Side-chain replacements in a minibinder against DsbA

The target is the thiol:disulfide interchange protein DsbA from Pseudomonas aeruginosa.

Target sequence: DDYTAGKEYVELSSPVPVSQPGKIEVVELFWYGCPHCYAFEPTIVPWSEKLPADVHFVRLPALFGGIWNVHGQMFLTLESMGVEHDVHNAVFEAIHKEHKKLATPEEMADFLAGKGVDKEKFLSTYNSFAIKGQMEKAKKLAMAYQVTGVPTMVVNGKYRFDIGSAGGPEETLKLADYLIEKERAAAKK

Starting binder sequence: SNEEVFDRFFEEFIDDAVNNDLSPYYIKNNFLALLFFFDEDSFDEEFRRFRRRFRRRLKEKGASKELIRLALRTADDAAEQYKSWYFGGSFFQ

The two are predicted to dock like this:
Amino acid sequence: DDYTAGKEYVELSSPVPVSQPGKIEVVELFWYGCPHCYAFEPTIVPWSEKLPADVHFVRLPALFGGIWNVHGQMFLTLESMGVEHDVHNAVFEAIHKEHKKLATPEEMADFLAGKGVDKEKFLSTYNSFAIKGQMEKAKKLAMAYQVTGVPTMVVNGKYRFDIGSAGGPEETLKLADYLIEKERAAAKK
Amino acid sequence: SNEEVFDRFFEEFIDDAVNNDLSPYYIKNNFLALLFFFDEDSFDEEFRRFRRRFRRRLKEKGASKELIRLALRTADDAAEQYKSWYFGGSFFQ
């Protein structure tokens, strides 16, 4: 565990407050349409499911414009409805295996209805002021994390890294584990 | 439709590119968002049509020759990265 700030990860100059005080927060910035995000799923999903109770794992959609924002709005809508976890893999597979674009709310609603998501509720939530507010919050967070691509990991609003800087998918999660322990040890002091 | 969505994103990107001092990462990510709509089997043909249209629209919007040259080089690089990554390569380094 010989990691160096500025090599495998960047320490942010202005730490970003976490959403749940008392927990160590790990953020994955992602895009459903990203091949590397899809390829990362078999590695990060099992890892995320085994995290201890003092770690809060959060996905944040990267909103770089265009289809990034359309898919990010779909993600935030599904999270708001409490069903994103249930359809998470199905959305990735629709894009990468079934080659669907999911580029309009109507196309999304039709697809998601086949996965048990209420179509009318999805569309009304997607178009709501609440989701517009969550989109703006996500944009501000990504700017504060200084994110330029996906997938990108941020630990406790302090450390940012990606698969390239860490040296691979498994190495990324080893680095995440290291940074989690670093923050856990610091909190004990 | 996908075509209408693409055209809207395309024009928004053109306006941003000519009116703002955009970072290389923003430009690249916006190209990737547009290339997302291209089919694998017709990618090169679709990209050639896109590239001609992109150059024309930048000129029509008054973009400098320097901005056009940079944007087309960035588009060419993004297209090569997209083909490599979407069909078997890494995307972000």

All structures and effects described here come from computation, and none from experiment.

The first variant changes the binder's phenylalanine 9 to asparagine, asparagine 29 to threonine, phenylalanine 36 to tyrosine and phenylalanine 38 to alanine. In the starting design, the initial baseline, Phe9 covers target Gly66, Ile67 and Val70, Asn29 hydrogen-bonds to target Trp68 and Thr148, Phe36 sits among target Trp31, Ile67, His71 and Ile95, and Phe38 grazes target Lys101. When these replacements are introduced, the predicted complex is far weaker. No reliable pose emerges, so the loss of nonpolar packing is only a possible cause.

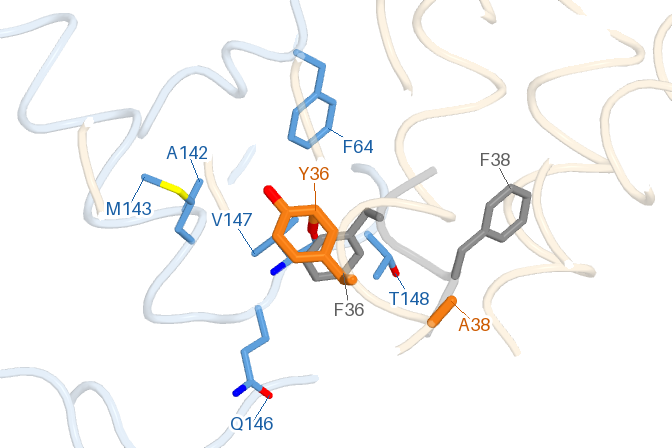
Phenylalanine 36 to tyrosine and phenylalanine 38 to alanine, with the old binder overlaid on the new pose, old side chains gray, new ones orange, and target residues including Phe64 and Thr148 blue. Throughout, dashed lines are the polar contacts of just the one model drawn; the description keeps to bonds found in a majority of the models.

The next variant changes phenylalanine 9 to valine, tryptophan 85 to glutamine and serine 90 to threonine. Trp85, in helix 4, rests on target His36, while Ser90 has no steady partner. If tested, this variant should come out far behind the baseline. Gln85 still meets target His36, but Val9 keeps only target Gly66. The smaller side chains probably bury less surface than the rings.

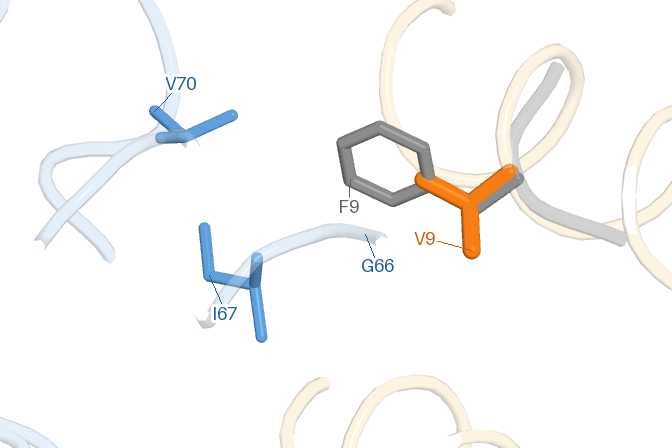
Phenylalanine 9 to valine, beside target Gly66, Ile67 and Val70.

Phenylalanine 9 to leucine, in helix 1, comes with serine 90 to tyrosine and phenylalanine 92 to aspartate. Phe92 only brushes target His36. The binder bearing these replacements is predicted to engage the target less tightly than the baseline does. Leu9 loses target Val70, and neither new loop residue finds a partner, so reduced nonpolar contact may contribute.

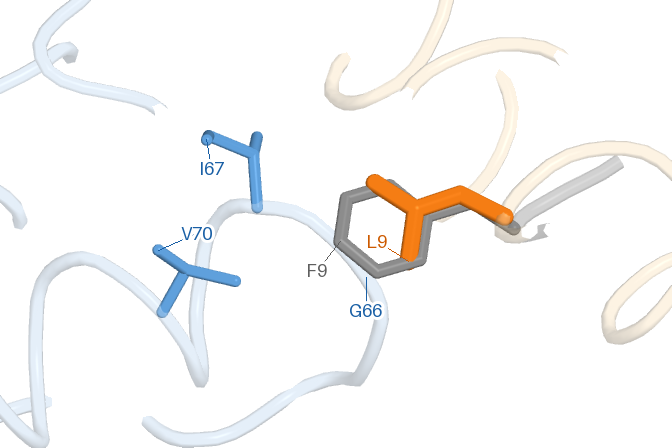
Phenylalanine 9 to leucine, beside target Gly66, Ile67 and Val70.

Another variant changes asparagine 29 to leucine, phenylalanine 37 to aspartate and glycine 89 to leucine. In helix 2, Asn29 lies against target Phe64 and Trp68, and Phe37 against target Ile67 and Ala103; the loop residue Gly89 is free. Here the replacements sharply lower predicted binding. The pose is uncertain, but a charge would plausibly be costly on the nonpolar patch that Phe37 covers.

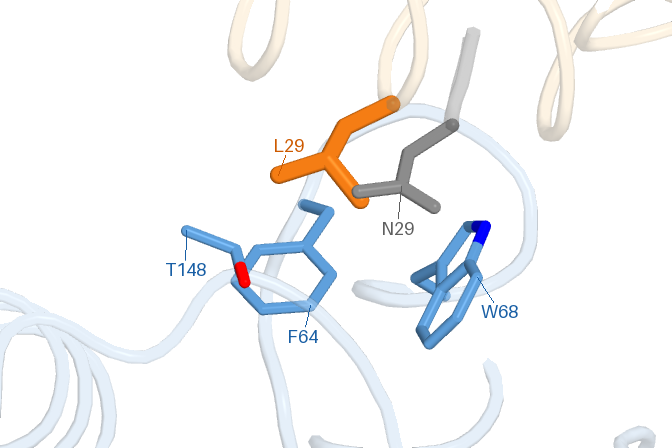
Asparagine 29 to leucine, with target Phe64, Trp68 and Thr148.

Asparagine 30 to valine is combined with phenylalanine 37 to isoleucine and tryptophan 85 to glutamine. Asn30 hydrogen-bonds to the backbone of target Phe64. When these are introduced, the modelled complex is much weaker. It has no dependable geometry, although valine's inability to form that bond and the removal of two rings are reasonable suspects.

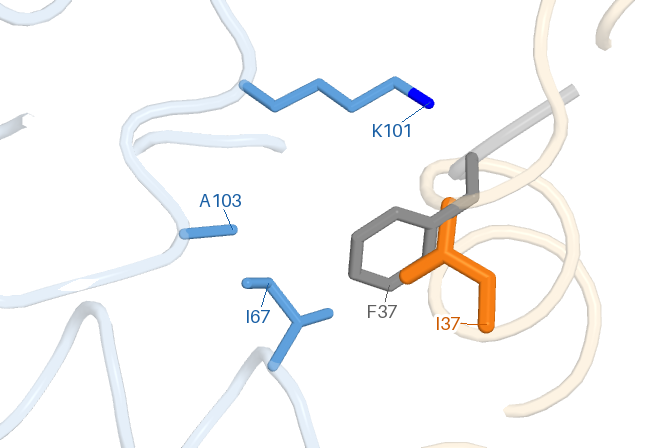
Phenylalanine 37 to isoleucine, with target Ile67, Lys101 and Ala103.

Next come asparagine 2 to glutamine, tyrosine 25 to histidine and glutamine 93 to glutamate. Asn2 touches target Lys101, Tyr25 touches target Thr148, and Gln93 has no lasting contact. If tested, this variant should finish level with the baseline. Gln2 and His25 keep the same partners, suggesting tolerant positions. Binder Asp39 gains a salt bridge to target Lys101 without net benefit, and the baseline stands.

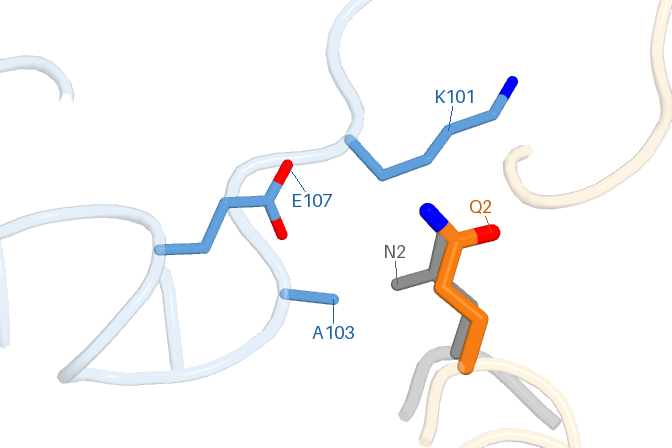
Asparagine 2 to glutamine, near target Lys101, Ala103 and Glu107.

A further variant changes aspartate 7 to asparagine, alanine 33 to glycine and tyrosine 86 to alanine. Asp7 has no steady partner, Ala33 grazes target Gly65, Ile67 and Trp68, and Tyr86 leans on target Pro35. This binder is predicted to engage the target far more tightly than the baseline does. Gly33 and Ala86 make only glancing contact, but binder Trp85 now reaches target Trp31 and Cys34, and binder Tyr26 bonds to the backbone of target Phe64. Removing bulk may let neighbouring residues settle closer, though no single replacement can be credited. All three enter the new baseline.

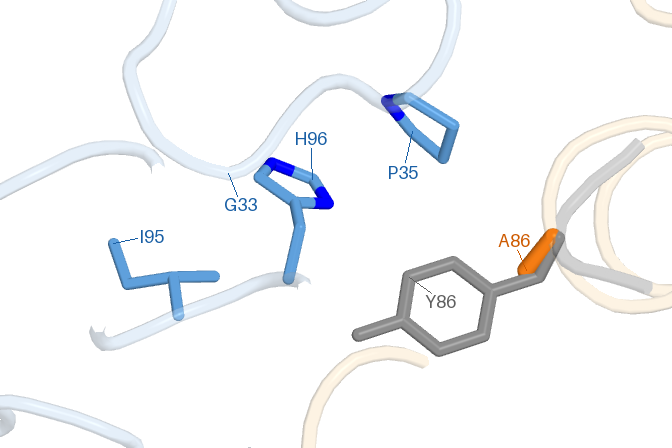
Tyrosine 86 to alanine, with target Gly33, Pro35, Ile95 and His96.

Asparagine 29 to methionine accompanies arginine 49 to lysine and phenylalanine 92 to aspartate. Arg49 is outside the interface, while Phe92 now lies on target His36, Ile163 and Pro169. Here the replacements keep predicted binding steady and are not retained. Met29 preserves the packing on target Phe64 and Trp68 but loses the bond to target Thr148, and Asp92 disengages. New contacts from binder Tyr25 and Phe91 may compensate.

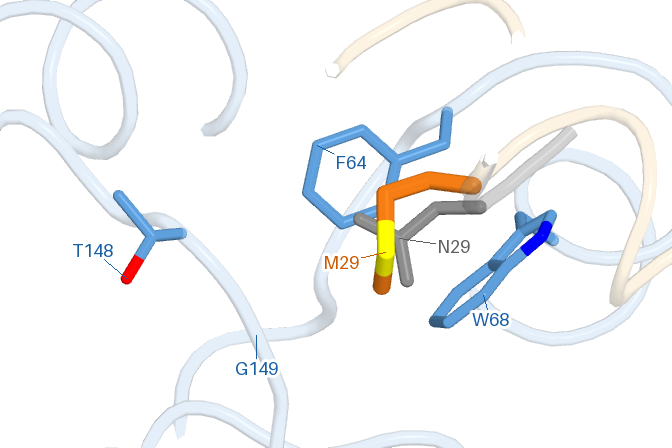
Asparagine 29 to methionine, with target Phe64, Trp68, Thr148 and Gly149.

Phenylalanine 9 to leucine returns with aspartate 39 to glutamate and phenylalanine 91 to tyrosine. Asp39 has no stable partner, and Phe91 touches target His36. With these introduced, the computed complex is about as tight as before, and the baseline stays. Leu9 loses target Val70 and Tyr91 disengages, while Glu39 forms a salt bridge with target Lys101, perhaps offsetting the lost packing.

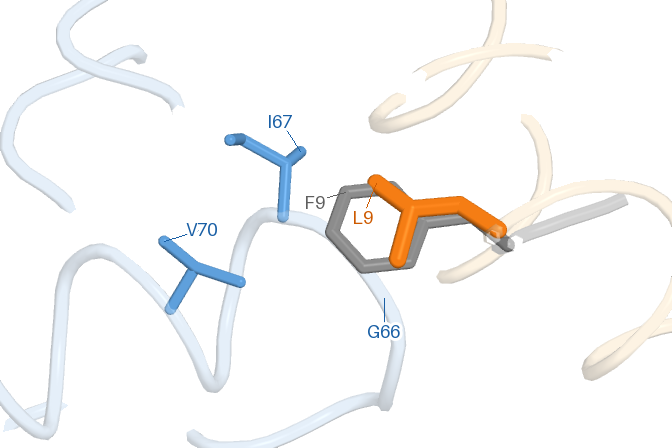
Phenylalanine 9 to leucine, facing target Gly66, Ile67 and Val70.

A related variant joins phenylalanine 9 to leucine and phenylalanine 91 to tyrosine with asparagine 29 to glutamine, lengthening the amide that bonds to target Thr148. If tested, it should fall behind the baseline. Gln29 keeps the same partners and Leu9 again loses target Val70, so the contacts do not readily explain the difference from the preceding variant.

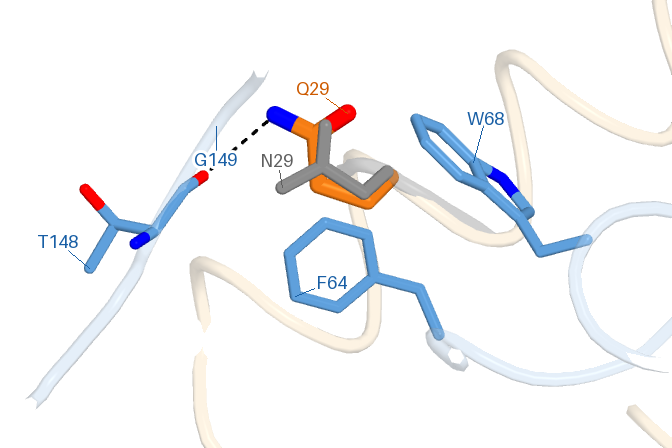
Asparagine 29 to glutamine, with target Phe64, Trp68, Thr148 and Gly149.

Asparagine 2 to tryptophan, asparagine 30 to isoleucine and phenylalanine 92 to leucine alter residues that meet target Lys101, Phe64 and the Ile163 patch, respectively. The resulting binder is expected to hold the target far less tightly than the baseline does. Trp2 shifts to target Ala103, Leu92 touches target Ala39 and Pro169, and binder Phe9 slips off target Ile67 and Val70. Binder positions 26 and 30 both lose their bonds to target Phe64, which may loosen the grip on that loop.

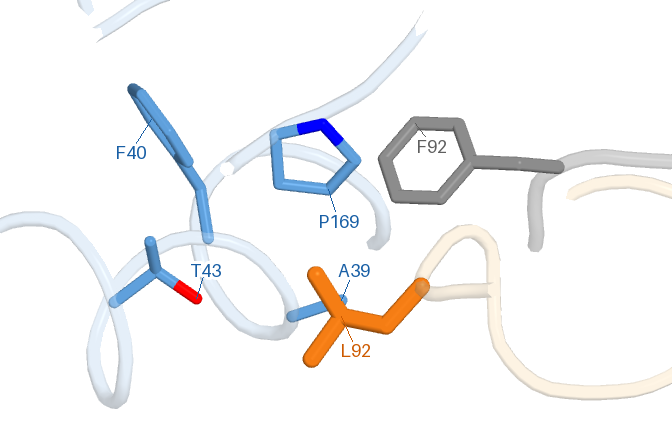
Phenylalanine 92 to leucine, with the old binder overlaid on the new pose, near target Ala39, Phe40, Thr43 and Pro169.

Phenylalanine 9 to methionine, asparagine 29 to phenylalanine and asparagine 30 to threonine all affect contacts along the target stretch from Phe64 to Val70. Here the replacements greatly lower modelled binding. Met9 and Thr30 retain their partners, while Phe29 lies on target Thr148 and Gly149 without the former hydrogen bond. Methionine also loses that bond and can be tolerated, so the rigid ring may fit poorly, but the contacts leave the cause unsettled.

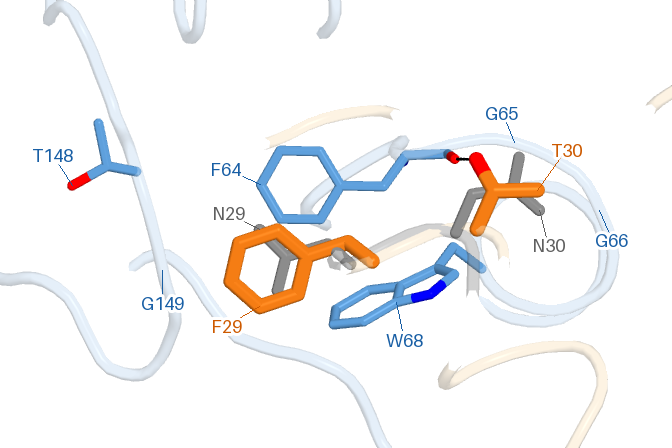
Asparagine 29 to phenylalanine and asparagine 30 to threonine, with target residues including Phe64, Trp68 and Thr148.

The next variant changes aspartates 16, 41 and 77 to glutamate and phenylalanine 91 to tyrosine. Only Phe91 has a steady partner, target His36. When these are introduced, the predicted complex is slightly tighter. None of the new residues holds a contact, and binder Tyr26 loses its bond to target Phe64, so the interface offers no explanation. Glutamate's greater helix propensity might help at positions 16 and 77. This variant becomes the baseline.

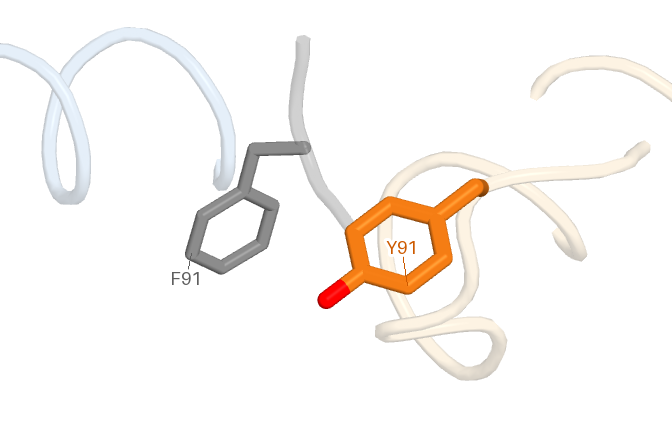
Phenylalanine 91 to tyrosine, with the old binder overlaid on the new pose and no target residue near enough to draw.

Tyrosine 26 to isoleucine, asparagine 29 to methionine, leucine 32 to tryptophan and tryptophan 85 to phenylalanine come together. Tyr26 rests on target Phe64 and Leu32 grazes target Trp31, while Trp85 spans target Trp31, Cys34, Pro35 and His36, hydrogen-bonding to the histidine. If tested, this variant should trail the baseline. Ile26 and Met29 keep their packing and Trp32 touches only lightly, but Phe85 retains just the packing on target His36. Losing the indole's breadth and hydrogen bond is a likely contributor.

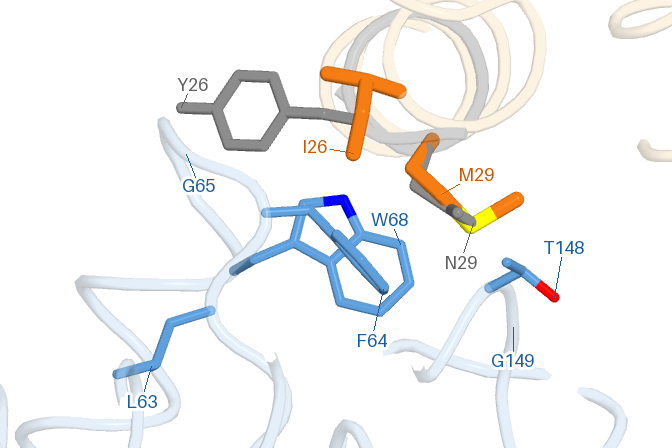
Asparagine 29 to methionine and tyrosine 26 to isoleucine, with target residues including Leu63, Phe64, Trp68 and Thr148.

Tyrosine 25 to alanine is tried with aspartate 39 to glutamate and phenylalanine 54 to leucine. Tyr25 touches target Thr148, and the others lack steady partners. The binder bearing them is predicted to engage the target slightly more tightly than the baseline does. Ala25 still reaches target Thr148, Glu39 grazes target Lys101, and binder Tyr91 gains target Ala39. The ring at position 25 seems dispensable, though the source of the gain is not isolated. All three replacements are carried forward.

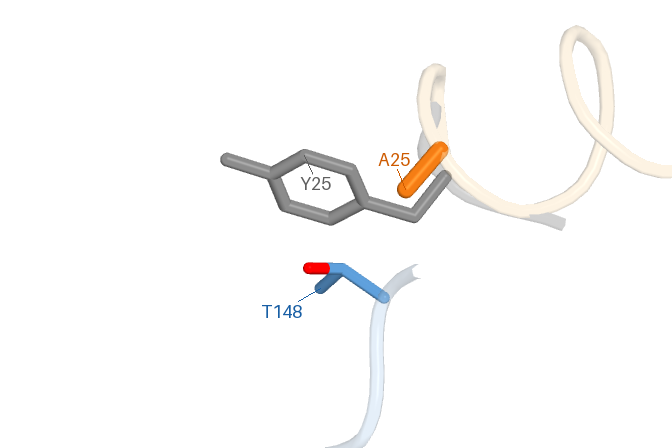
Tyrosine 25 to alanine, beside target Thr148.

Phenylalanine 9 to leucine and asparagine 29 to methionine, at the contacts around target Ile67 and Trp68, join glutamine 81 to arginine, outside the interface. Here the replacements leave predicted binding about the same and are not kept. Leu9 loses target Val70, and binder Phe92 leaves target Ile163 and Pro169. Packing of Met29 against target Thr148 and Gly149, with a salt bridge from binder Glu39 to target Lys101, may balance these losses.

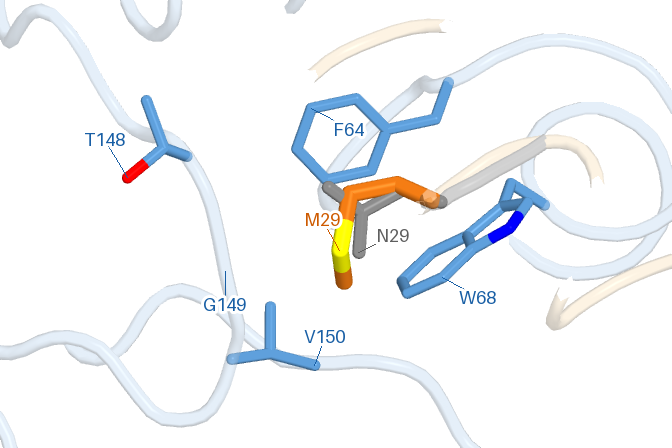
Asparagine 29 to methionine, with target Phe64, Trp68, Thr148, Gly149 and Val150.

Asparagine 2 to tryptophan, asparagine 30 to valine and tryptophan 85 to leucine alter the partners of target Lys101, Phe64 and the Cys34 region. When they are introduced, the modelled complex is weaker. Trp2 keeps its contact, but Val30 makes no hydrogen bond and Leu85 misses target Trp31 and Cys34. Either loss could account for the decline.

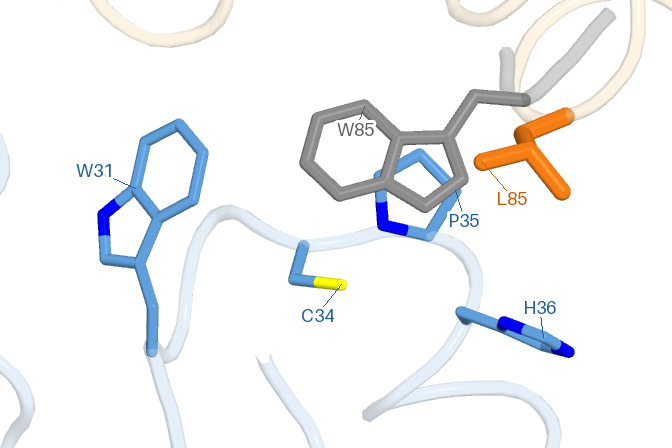
Tryptophan 85 to leucine, with target Trp31, Cys34, Pro35 and His36.

Another variant changes asparagine 2 to aspartate, arginine 48 to lysine and arginine 69 to aspartate. Only Asn2 touches the target, at Lys101. If tested, it should come out level with the baseline, which stays. Asp2 gives up that contact and sits near the like charge of target Glu107, suggesting that position 2 contributes little.

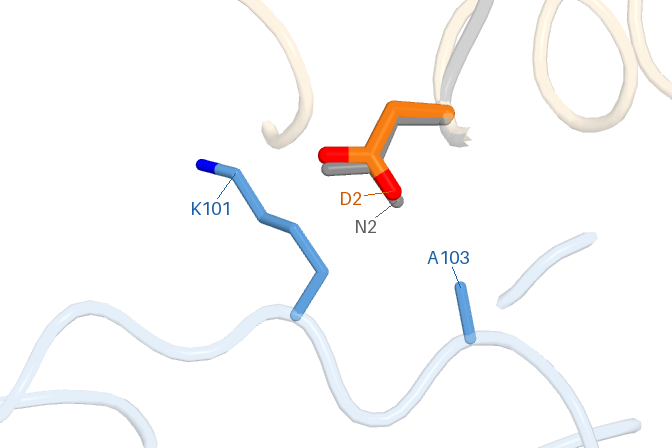
Asparagine 2 to aspartate, near target Lys101 and Ala103.

The best design overall carries Asn7, Glu16, Ala25, Gly33, Glu39, Glu41, Leu54, Glu77, Ala86 and Tyr91. Its interface is modelled with confidence, and it is predicted to bind far better than the start.

Final binder sequence: SNEEVFNRFFEEFIDEAVNNDLSPAYIKNNFLGLLFFFEEESFDEEFRRFRRRLRRRLKEKGASKELIRLALRTADEAAEQYKSWAFGGSYFQ

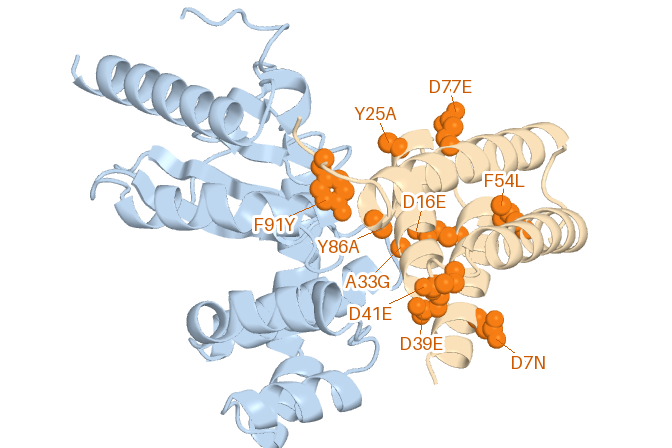
The whole final complex, with the target pale blue, the binder pale orange and side chains that differ from the start as orange spheres.

The predictions favor a binder that covers the target surface around Ile67 with large nonpolar side chains, here Phe9, Phe36 and Phe37, and lays Trp85 across target Trp31, Cys34, Pro35 and His36. They also favor small amides, Asn29 and Asn30, that bond to the target backbone at Thr148 and Phe64. Leucine at binder position 9 and methionine at 29 are sometimes tolerated, while positions 2, 25, 91 and 92 appear more forgiving. Small residues at binder positions 33 and 86 accompany the largest predicted gain.

Replacements of binder Asn30 or Trp85 are best avoided, since every variant containing one is predicted to bind less well. Small or polar residues at position 9 and a charge at 37 also look unfavorable, although these were tried only alongside other replacements. A salt bridge to target Lys101 is no dependable substitute for close packing and hydrogen bonds to the target backbone.